# Shaping an antibody interface against a YceI-like protein

Our target was the lipid/polyisoprenoid-binding YceI-like domain-containing protein from Chryseobacterium.

Target sequence: MKIDKIKDSLAEKISNDYGTWHTVLNNTQSKNYVCNHWKVEINPRDIEIDIPNGTFSANDGFFSSNVKLGSSSDEKDIFYNKAFTAKGKFEFETKFDNASSLKIGEIDIEIEIDIF

Starting heavy chain (HC) and light chain (LC), each numbered sequentially: VH: QVQLTESGPGLVAPSQSLSITCTVSGFSITDNDLHWVRQPPGKGLEWLVVIYGNDIKRYNSALKSRLSISKDNSKSQVFLKMNSLQTDDTAMYYCARLRVKHYWGQGTTLTVSS VL: DIELTQSPATLSVTPGDSVSLSCRASQSDRATMHWYQQKSHESPRLLIKYGSYLESGIPSRFSGSGSGTDFTLSINSVETEDFGMYFCQQNMFFTGTFGGGTKLEIK

The predicted pose of the binder on its target:
């Protein structure tokens, strides 16, 4: 199994974990800003993994957000681009019929980002 | 195995509307953004619109008045509509995923001609 | 919308030449520029992501550099299969903007 495939899968799961990202954003939003539109990217090459321990870290993720000012009727959006770090644990899916198709199953992610 | 497949009408008369479908397998459109991109014959790539997993949409501002995008999560399909077609809308139309891993469909040709 | 300006529009070269293609963004931010190759009758093929990271399976004669507003795709010793169109692309501002393209053609 190639290390690059594991990193690709982790990058996808981190970027697409909308539940975790909603939680992070709700905990960091200020009263003056509403961050309802965002996306995340990670270059898989920036992910370090530890397969025996099932852990990973990524130190240079890309967070992009379209933020509206609080009570403003301004039609102009504010765009933020911020670095973030991610770390956590992952497990392989259990597959009984194909050893060559090992896939990342559940992941457990901690995100650190200074949006505001 | 990821696959993006576009399907559309092929030939449409001027002033009519385009409706094309992107069928997605290998990833979930509830978790991923999907783009439409077109390419007129012999010309470059022109980005049209994106729909995000949470249904937020962004449009090429020059074309916004004529474009709409929607999806059906249960069918894993994304739909592009374009109104008021003219002959210069003749192009190859692609659906694509453009982040982390990038995937493109094979494209579907639209010809706008009387 | 962000604008991406590619130059030159056309490069005519002999195989073995080394070339550089330019992409300039109208706004400066973190590097998220991607580079695509497109040959006739094919879908675009990702070459370089995030400014400088070579996509898996792409020959090492391709490289990317730059930051802020100025990005470069370099091809060291062009091979005959490299002729075609090259596009820069970014998606940090919630759009998937492409540059106008550079045609690489045989001299």
């Amino acid at each position: 199994m190639k290390i690059d495939k594991i990193k690709d899968s982790l990058a996808e799961k981190i970027s697409n974990d909308y539940g975790t990202w909603h939680t992070v954003l709700n905990n960091t939003q200020s009263k003056n800003y509403v961050c309802n539109h965002w996306k995340v990217e990670i270059n898989p090459r920036d992910i370090e993994i530890d397969i025996p321990n099932g852990t990973f870290s990524a130190n240079d993720g890309f967070f992009s957000s379209n933020v509206k000012l609080g009570s403003s009727s301004d039609e102009k959006d504010i765009f933020y681009n911020k670095a973030f770090t991610a770390k956590g644990k992952f497990e392989f899916e259990t597959k009984f019929d194909n050893a060559s198709s090992l896939k990342i199953g559940e992941i457990d992610i901690e995100i650190e980002i200074d949006i505001f | 195995q990821v696959q993006l497949t576009e399907s559309g009408p092929g030939l449409v008369a001027p002033s009519q509307s385009l409706s094309i479908t992107c069928t997605v397998s290998g990833f979930s459109i509830t978790d991923n953004d999907l783009h439409w991109v077109r390419q007129p014959p012999g010309k470059g790539l022109e980005w049209l619109v994106v729909i995000y997993g949470n249904d937020i949409k962004r449009y090429n501002s020059a074309l916004k008045s004529r474009l709409s995008i929607s999806k059906d999560n249960s069918k894993s399909q994304v739909f592009l509509k374009m109104n008021s077609l003219q002959t210069d809308d003749t192009a190859m139309y692609y659906c694509a995923r453009l982040r982390v891993k990038h995937y493109w469909g094979q494209g579907t040709t639209l010809t706008v001609s009387s | 919308d962000i604008e991406l300006t590619q130059s030159p529009a056309t490069l005519s070269v002999t195989p073995g030449d080394s070339v550089s293609l330019s992409c300039r963004a109208s706004q400066s931010d973190r590097a998220t520029m991607h580079w695509y190759q497109q040959k006739s009758h094919e879908s675009p093929r990702l070459l370089i992501k995030y400014g400088s990271y070579l996509e898996s399976g792409i020959p090492s004669r391709f490289s990317g550099s730059g930051s802020g507003t100025d990005f470069t795709l370099s091809i060291n010793s062009v091979e005959t299969e490299d002729f075609g169109m090259y596009f820069c692309q970014q998606n940090m501002f919630f759009t998937g903007t492409f540059g106008g393209g550079t045609k690489l053609e045989i001299k």

Every structure and binding effect described here came from computation, and none was measured.

## CDR-H2 and the light-chain aromatics

We began with valine in place of HC Tyr52, in CDR-H2, and methionine in place of LC Tyr53, in CDR-L2. Computed binding went down sharply, so the starting design remained the incumbent, our best so far. HC Tyr52 had only grazed target Lys39, while LC Tyr53 had rested against target Arg45. The variant had no reliable pose, and we could not tell which ring mattered more.

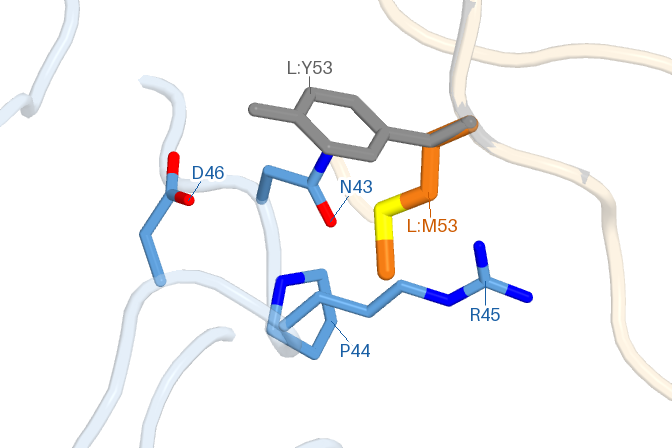
Methionine in place of LC Tyr53, overlaid on the earlier pose near target Pro44 and Arg45, with the old side chain gray, the new one orange and the target blue. Each close-up shows one of several predicted models, with close polar atoms joined by dashes; a bond that most other predictions lack is treated as absent in the text.

Step 2 put glutamate in place of HC Tyr52 and tyrosine in place of LC Phe94, in CDR-L3. Computed binding held about level, and the incumbent stayed. The glutamate made a hydrogen bond to target His37 and a salt bridge to Lys39. LC Phe94 had covered target His37 through Lys39, Ser64 through Asn66, and Phe79, whereas tyrosine merely brushed Phe79. A gain on one chain may have offset a loss on the other.

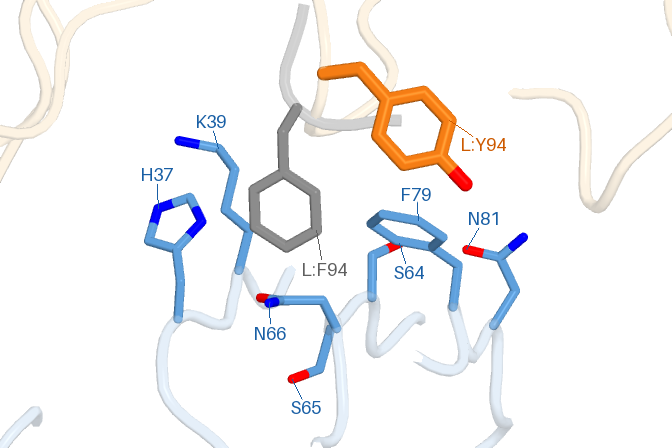
Tyrosine in place of LC Phe94, near target His37, Lys39 and Phe79.

Next came lysine in place of HC Arg99, in CDR-H3, and arginine in place of LC Tyr50, in CDR-L2. The pair badly underperformed the incumbent in silico. HC Arg99 had hydrogen-bonded to target Asn16, and LC Tyr50 had lain along target Glu41, Ile42 and Asn43. A positive charge near a glutamate might sound attractive, but no dependable pose emerged, perhaps because arginine could not replace the ring's fit.

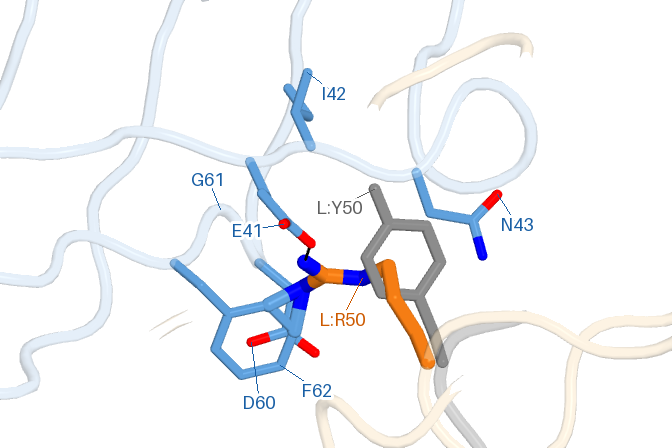
Arginine in place of LC Tyr50, near target Glu41, Ile42 and Asn43.

Step 4 brought phenylalanine in place of HC Tyr52 and glutamine in place of HC Arg99. Computed binding went up, and this became the incumbent. The phenylalanine settled against target His37 and Phe79, while HC Arg58 reached target Phe79 and LC Phe93 reached target Tyr80. The glutamine gave up the bond to target Asn16, and HC Arg97 lost its salt bridge to target Glu12. Better aromatic packing plausibly outweighed those losses, though neither mutation was tested alone.

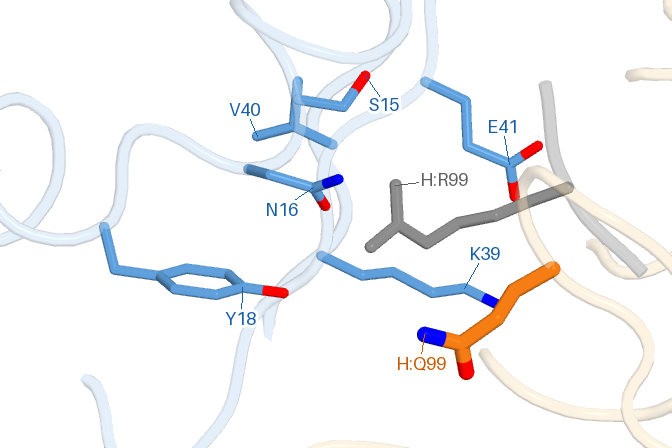
Glutamine in place of HC Arg99, near target Asn16, Lys39 and Glu41.

## The light chain along the target's strands

In step 5 we had arginine in place of HC Asn54, glutamate in place of LC Asp29 and glycine in place of LC Tyr50. Computed binding fell far below the incumbent's. HC Asn54 had bonded to the backbone of target Asn36, and LC Asp29 had only skimmed target Asn81. LC Tyr50 had spanned target Glu41 through Pro44, hydrogen-bonding to Glu41. Glycine offered no side chain for that job, a likely cost, although the new pose was uncertain.

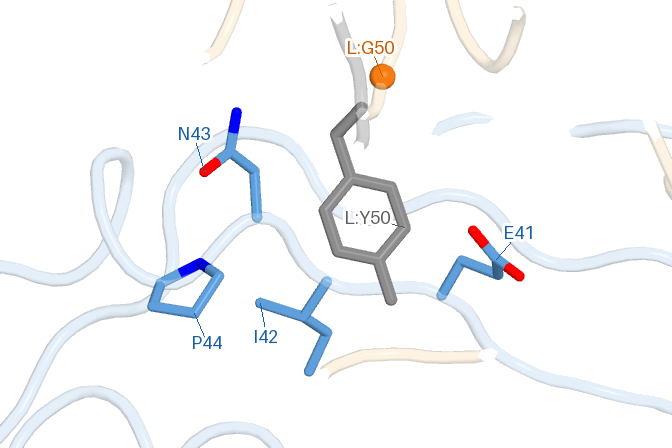
Glycine in place of LC Tyr50, beside target Glu41 through Pro44.

With leucine in place of LC Tyr50 and lysine in place of LC Phe94, step 6 underperformed heavily in silico. The variant could not be placed with confidence, so we had only the old contacts to go on. Leucine's side chain could not hydrogen-bond to target Glu41, and lysine would have brought a positive charge where a ring had leaned on target Lys39.

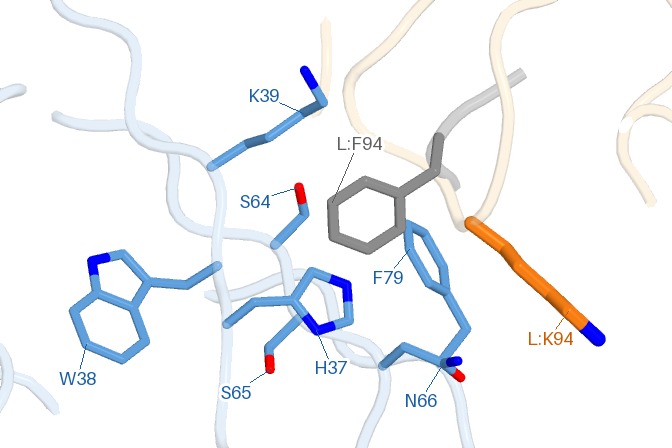
Lysine in place of LC Phe94, near target Trp38, Lys39 and Phe79.

Step 7 combined proline in place of HC Asp33, aspartate in place of HC Asn54, lysine in place of LC Tyr50 and glutamine in place of LC Phe93. Computed binding went down steeply. The original residues had supplied hydrogen bonds to target His37, Asn36 and Glu41, along with packing against Phe79 and Tyr80. With so much disturbed and no trustworthy pose, no single mutation could be blamed.

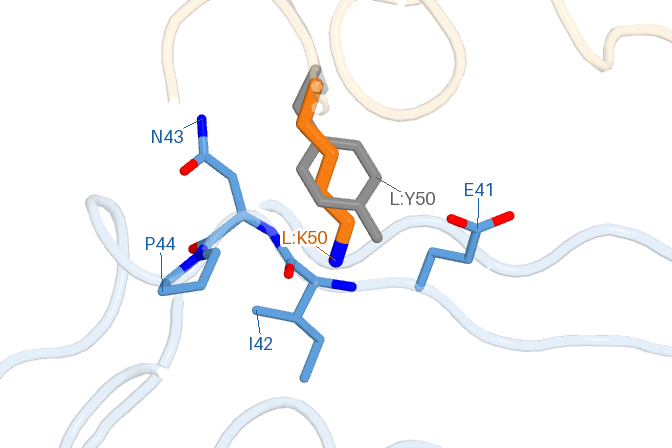
Lysine in place of LC Tyr50, overlaid on the earlier pose beside target Glu41 through Pro44.

What about isoleucine in place of LC Arg30, in CDR-L1, with asparagine in place of LC Phe94? Step 8 underperformed by a wide margin in silico, leaving the step 4 incumbent standing. LC Arg30 had paired with target Asp60 and leaned on Phe62. The pose was unresolved, but isoleucine could form no salt bridge, and a small amide probably could not cover the strands as phenylalanine had.

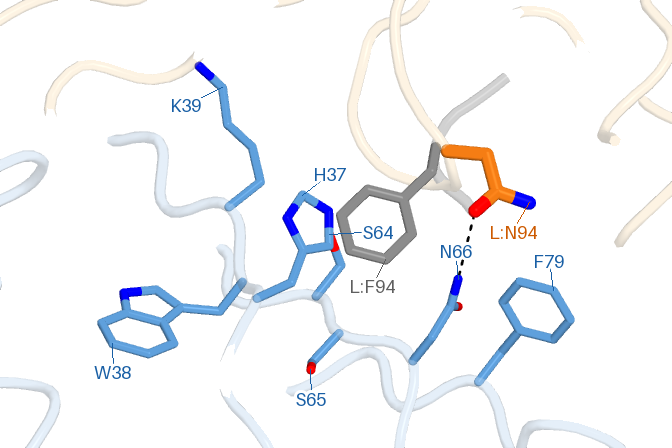
Asparagine in place of LC Phe94, near target His37, Ser64 and Phe79.

## CDR-H1, CDR-H3 and the target's helical face

Step 9 introduced histidine in place of HC Asp31, in CDR-H1, and tyrosine in place of LC Met92, in CDR-L3. It outperformed the incumbent in silico, and both mutations were carried forward. Where aspartate had hardly reached target Tyr18, histidine lay against that ring and made a backbone hydrogen bond to target Lys39. LC Tyr92 found no lasting contact. That pointed toward the histidine, although an indirect contribution from the tyrosine remained possible.

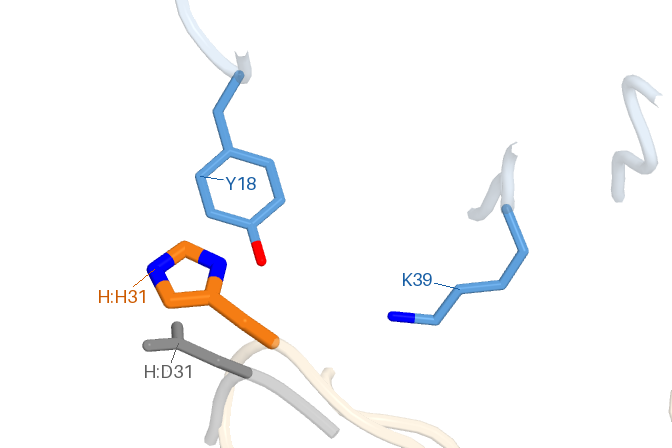
Histidine in place of HC Asp31, with target Tyr18 and Lys39.

Then came arginine in place of HC Asn32, serine in place of HC Gly53, asparagine in place of LC Thr32 and tryptophan in place of LC Tyr50. Computed binding went down. The arginine gained a salt bridge to target Glu12 and a hydrogen bond to Ser15, while the serine made only glancing contacts. However, the LC mutations surrendered packing on target Phe62 and Pro44 and the hydrogen bond to Glu41, and HC His31 lost its backbone bond. The gains apparently did not cover the losses.

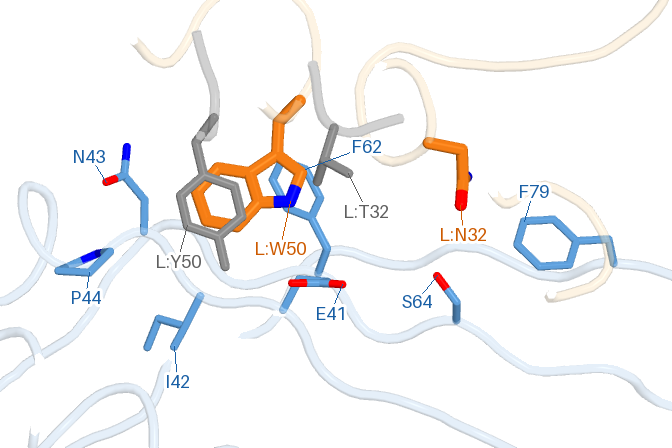
Tryptophan in place of LC Tyr50 and asparagine in place of LC Thr32, near target Glu41, Pro44 and Phe62.

Step 11 paired threonine in place of HC Val100 with tryptophan in place of LC Tyr50, and it underperformed the incumbent in silico. Threonine preserved the backbone hydrogen bond to target Glu41. Tryptophan still covered target Ile42 through Pro44 but let go of Glu41, and HC Lys101 lost its packing against target Glu12. A larger ring seemed able to do only part of tyrosine's job.

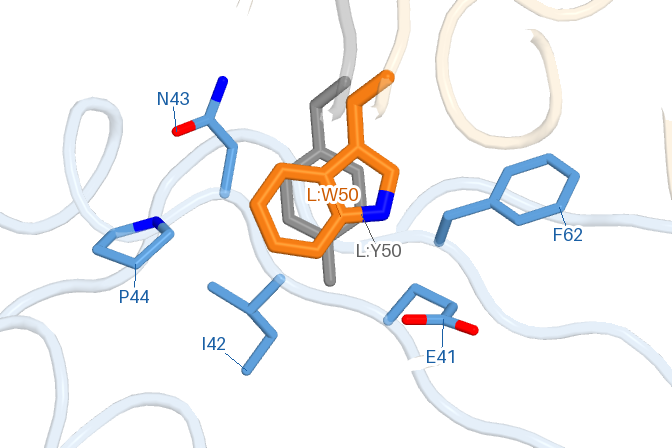
Tryptophan in place of LC Tyr50, beside target Glu41 through Pro44 and Phe62.

For step 12, the mutations were tyrosine in place of HC His31, tyrosine in place of HC Val100 and arginine in place of HC Lys101. Computed binding dropped, and none was kept. HC Tyr31 reproduced the histidine's contacts, and the arginine formed salt bridges with target Asp8 and Glu12. HC Tyr100, though, lost the backbone bond to target Glu41. Its bulk may have displaced the loop, making it the likeliest culprit.

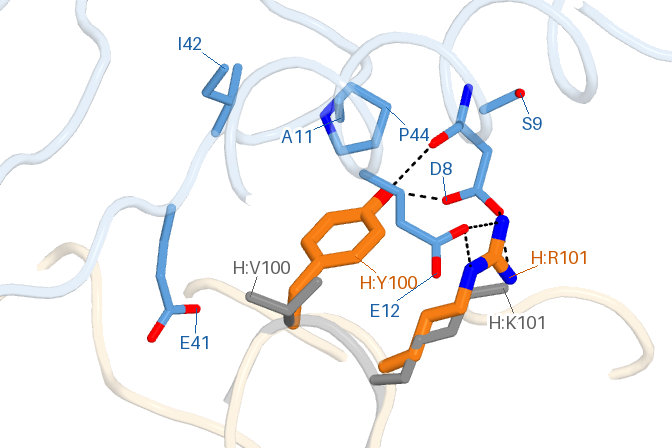
Tyrosine in place of HC Val100 and arginine in place of HC Lys101, near target Asp8, Glu12 and Glu41.

## Around target His37, Pro44 and Phe62

Step 13 used threonine in place of HC Phe52 and isoleucine in place of LC Tyr53. The result was a large fall in computed binding. The HC ring had contacted target His37, and the LC ring had covered target Pro44 and Arg45. As in step 1, removing both left no credible pose, so we still could not separate their contributions.

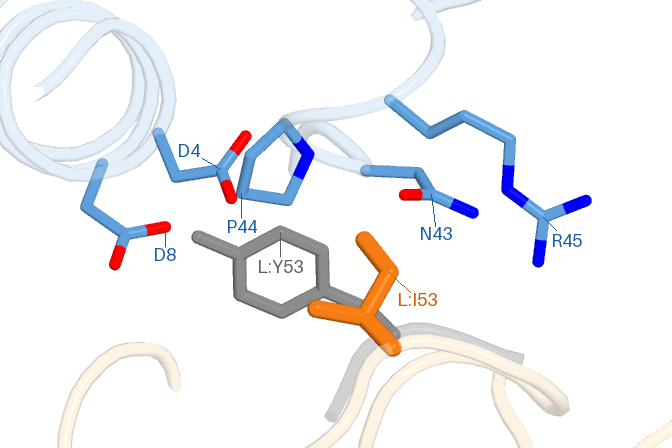
Isoleucine in place of LC Tyr53, near target Asp4, Pro44 and Arg45.

Tyrosine in place of HC Gln99 and glutamate in place of LC Tyr50 made up step 14, which greatly underperformed in silico. The glutamine had rested on target Lys39. The new glutamate would have faced target Glu41, exchanging a hydrogen bond for like charges. Repulsion was a reasonable guess, but there was no firm pose to check it against.

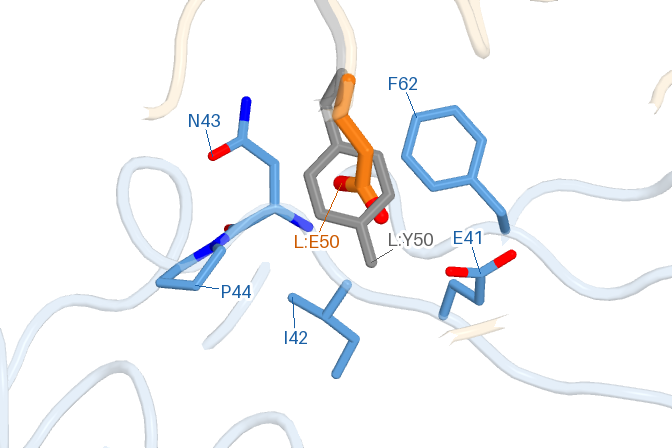
Glutamate in place of LC Tyr50, overlaid on the earlier pose near target Glu41, Asn43 and Phe62.

Step 15 placed aspartate in place of HC Phe52 and tyrosine in place of LC Arg30. Computed binding went far down, and the step 9 incumbent remained. The aspartate hydrogen-bonded to target His37, while the tyrosine stayed on target Phe62 but lost the salt bridge to Asp60. Elsewhere, HC His31 and HC Val100 lost their backbone bonds to target Lys39 and Glu41, suggesting that the heavy chain had shifted on that strand.

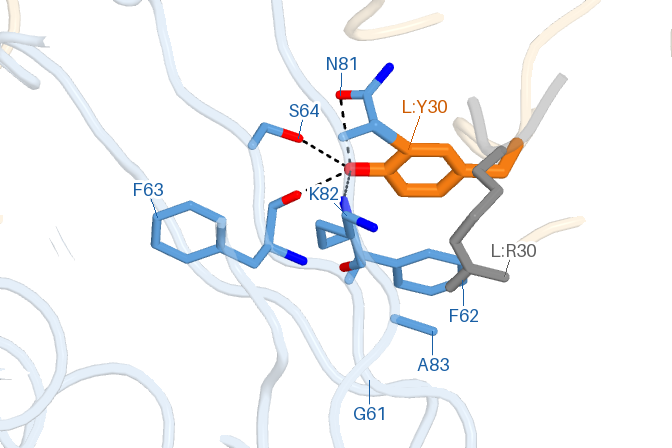
Tyrosine in place of LC Arg30, near target Phe62 and Asn81.

## Around target Asp8 and Phe79

In step 16 we saw arginine in place of HC Lys101, leucine in place of LC Ala31 and glutamate in place of LC Phe93. Computed binding rose, giving a new incumbent. The arginine lay along target Glu12 and formed a salt bridge with Asp8. Leucine reached target Phe62, where alanine had made no stable contact, and the glutamate kept target Phe79 while releasing Tyr80 and Asn81. LC Ser52 also bonded to target Arg45, although LC Glu55 came close to the like charge of target Asp8. Longer reach and added hydrophobic packing probably helped, but the credit belonged to the set.

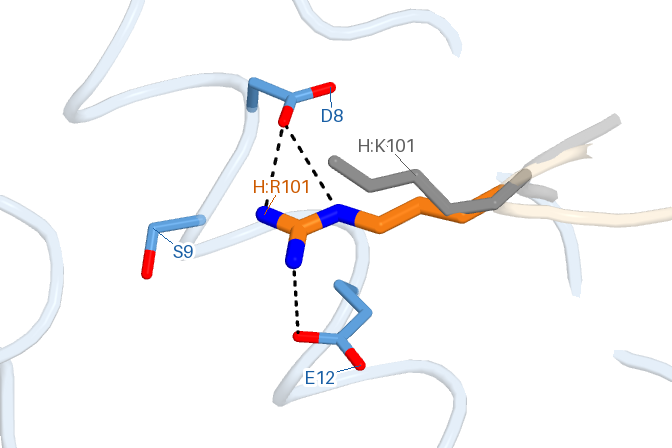
Arginine in place of HC Lys101, with target Asp8, Ser9 and Glu12.

Step 17 brought leucine in place of HC Phe52, serine in place of HC Asn54, tyrosine in place of HC Ile56 and lysine in place of LC Arg30. It outperformed the incumbent in silico and replaced it. The tyrosine spread across target His37, Asn66 and Phe79, the serine hydrogen-bonded to His37, and the leucine made only light contact. The lysine retained target Phe62 without the Asp60 salt bridge. HC Asp33 and LC Phe94 both released target His37, so CDR-H2 appeared to take over more of that patch.

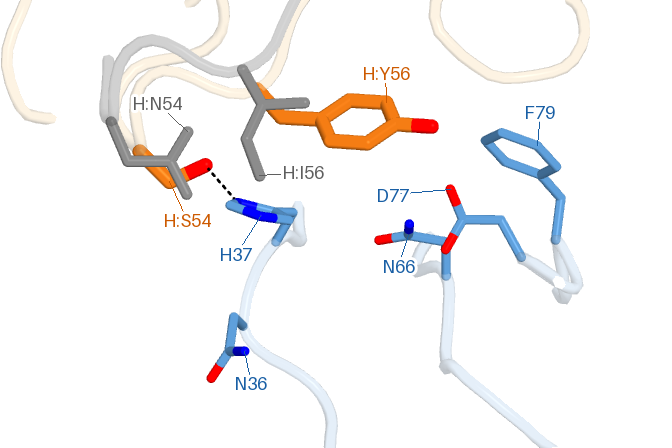
Tyrosine in place of HC Ile56 and serine in place of HC Asn54, near target His37, Asn66 and Phe79.

## The interface as a whole

The best design carried the mutations of steps 4, 9, 16 and 17, and it far outperformed the starting antibody in silico.

Final sequences: VH: QVQLTESGPGLVAPSQSLSITCTVSGFSITHNDLHWVRQPPGKGLEWLVVILGSDYKRYNSALKSRLSISKDNSKSQVFLKMNSLQTDDTAMYYCARLQVRHYWGQGTTLTVSS VL: DIELTQSPATLSVTPGDSVSLSCRASQSDKLTMHWYQQKSHESPRLLIKYGSYLESGIPSRFSGSGSGTDFTLSINSVETEDFGMYFCQQNYEFTGTFGGGTKLEIK

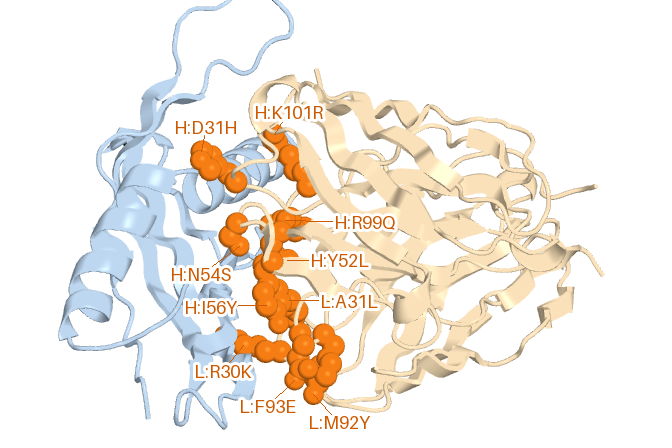
The whole final complex, with the target pale blue, the binder pale orange and side chains that differ from the start as orange spheres.

So what did this target want? The predictions favored aromatic side chains across its strands and the adjoining loop: LC Tyr50 on target Glu41 through Pro44, LC Tyr53 on target Pro44 and Arg45, and LC Phe94 and HC Tyr56 around target Asn66 and Phe79. Against target Phe62, they favored a long basic residue at LC 30 beside a hydrophobic leucine at LC 31.

On the helical face, they favored a ring at HC 31 against target Tyr18, with HC Arg97 and HC Arg101 answering the acidic target Glu12 and Asp8. A compact HC Val100 suited the backbone bond to target Glu41, HC Asp33 and HC Gln99 met target Lys39, and a small polar HC Ser54 suited target His37.

Because mutations always arrived together, the warnings were inferences too. The predictions disfavored every design that replaced LC Tyr50, most severely when the replacement was not aromatic. They also disfavored designs with lysine or asparagine at LC 94, an uncharged residue at LC 30, a bulky ring at HC 100, or the joint loss of the rings at HC 52 and LC 53. Above all, they favored adding contacts while keeping the hydrogen bonds to target Glu41, since new salt bridges did not rescue designs that lost one of those bonds.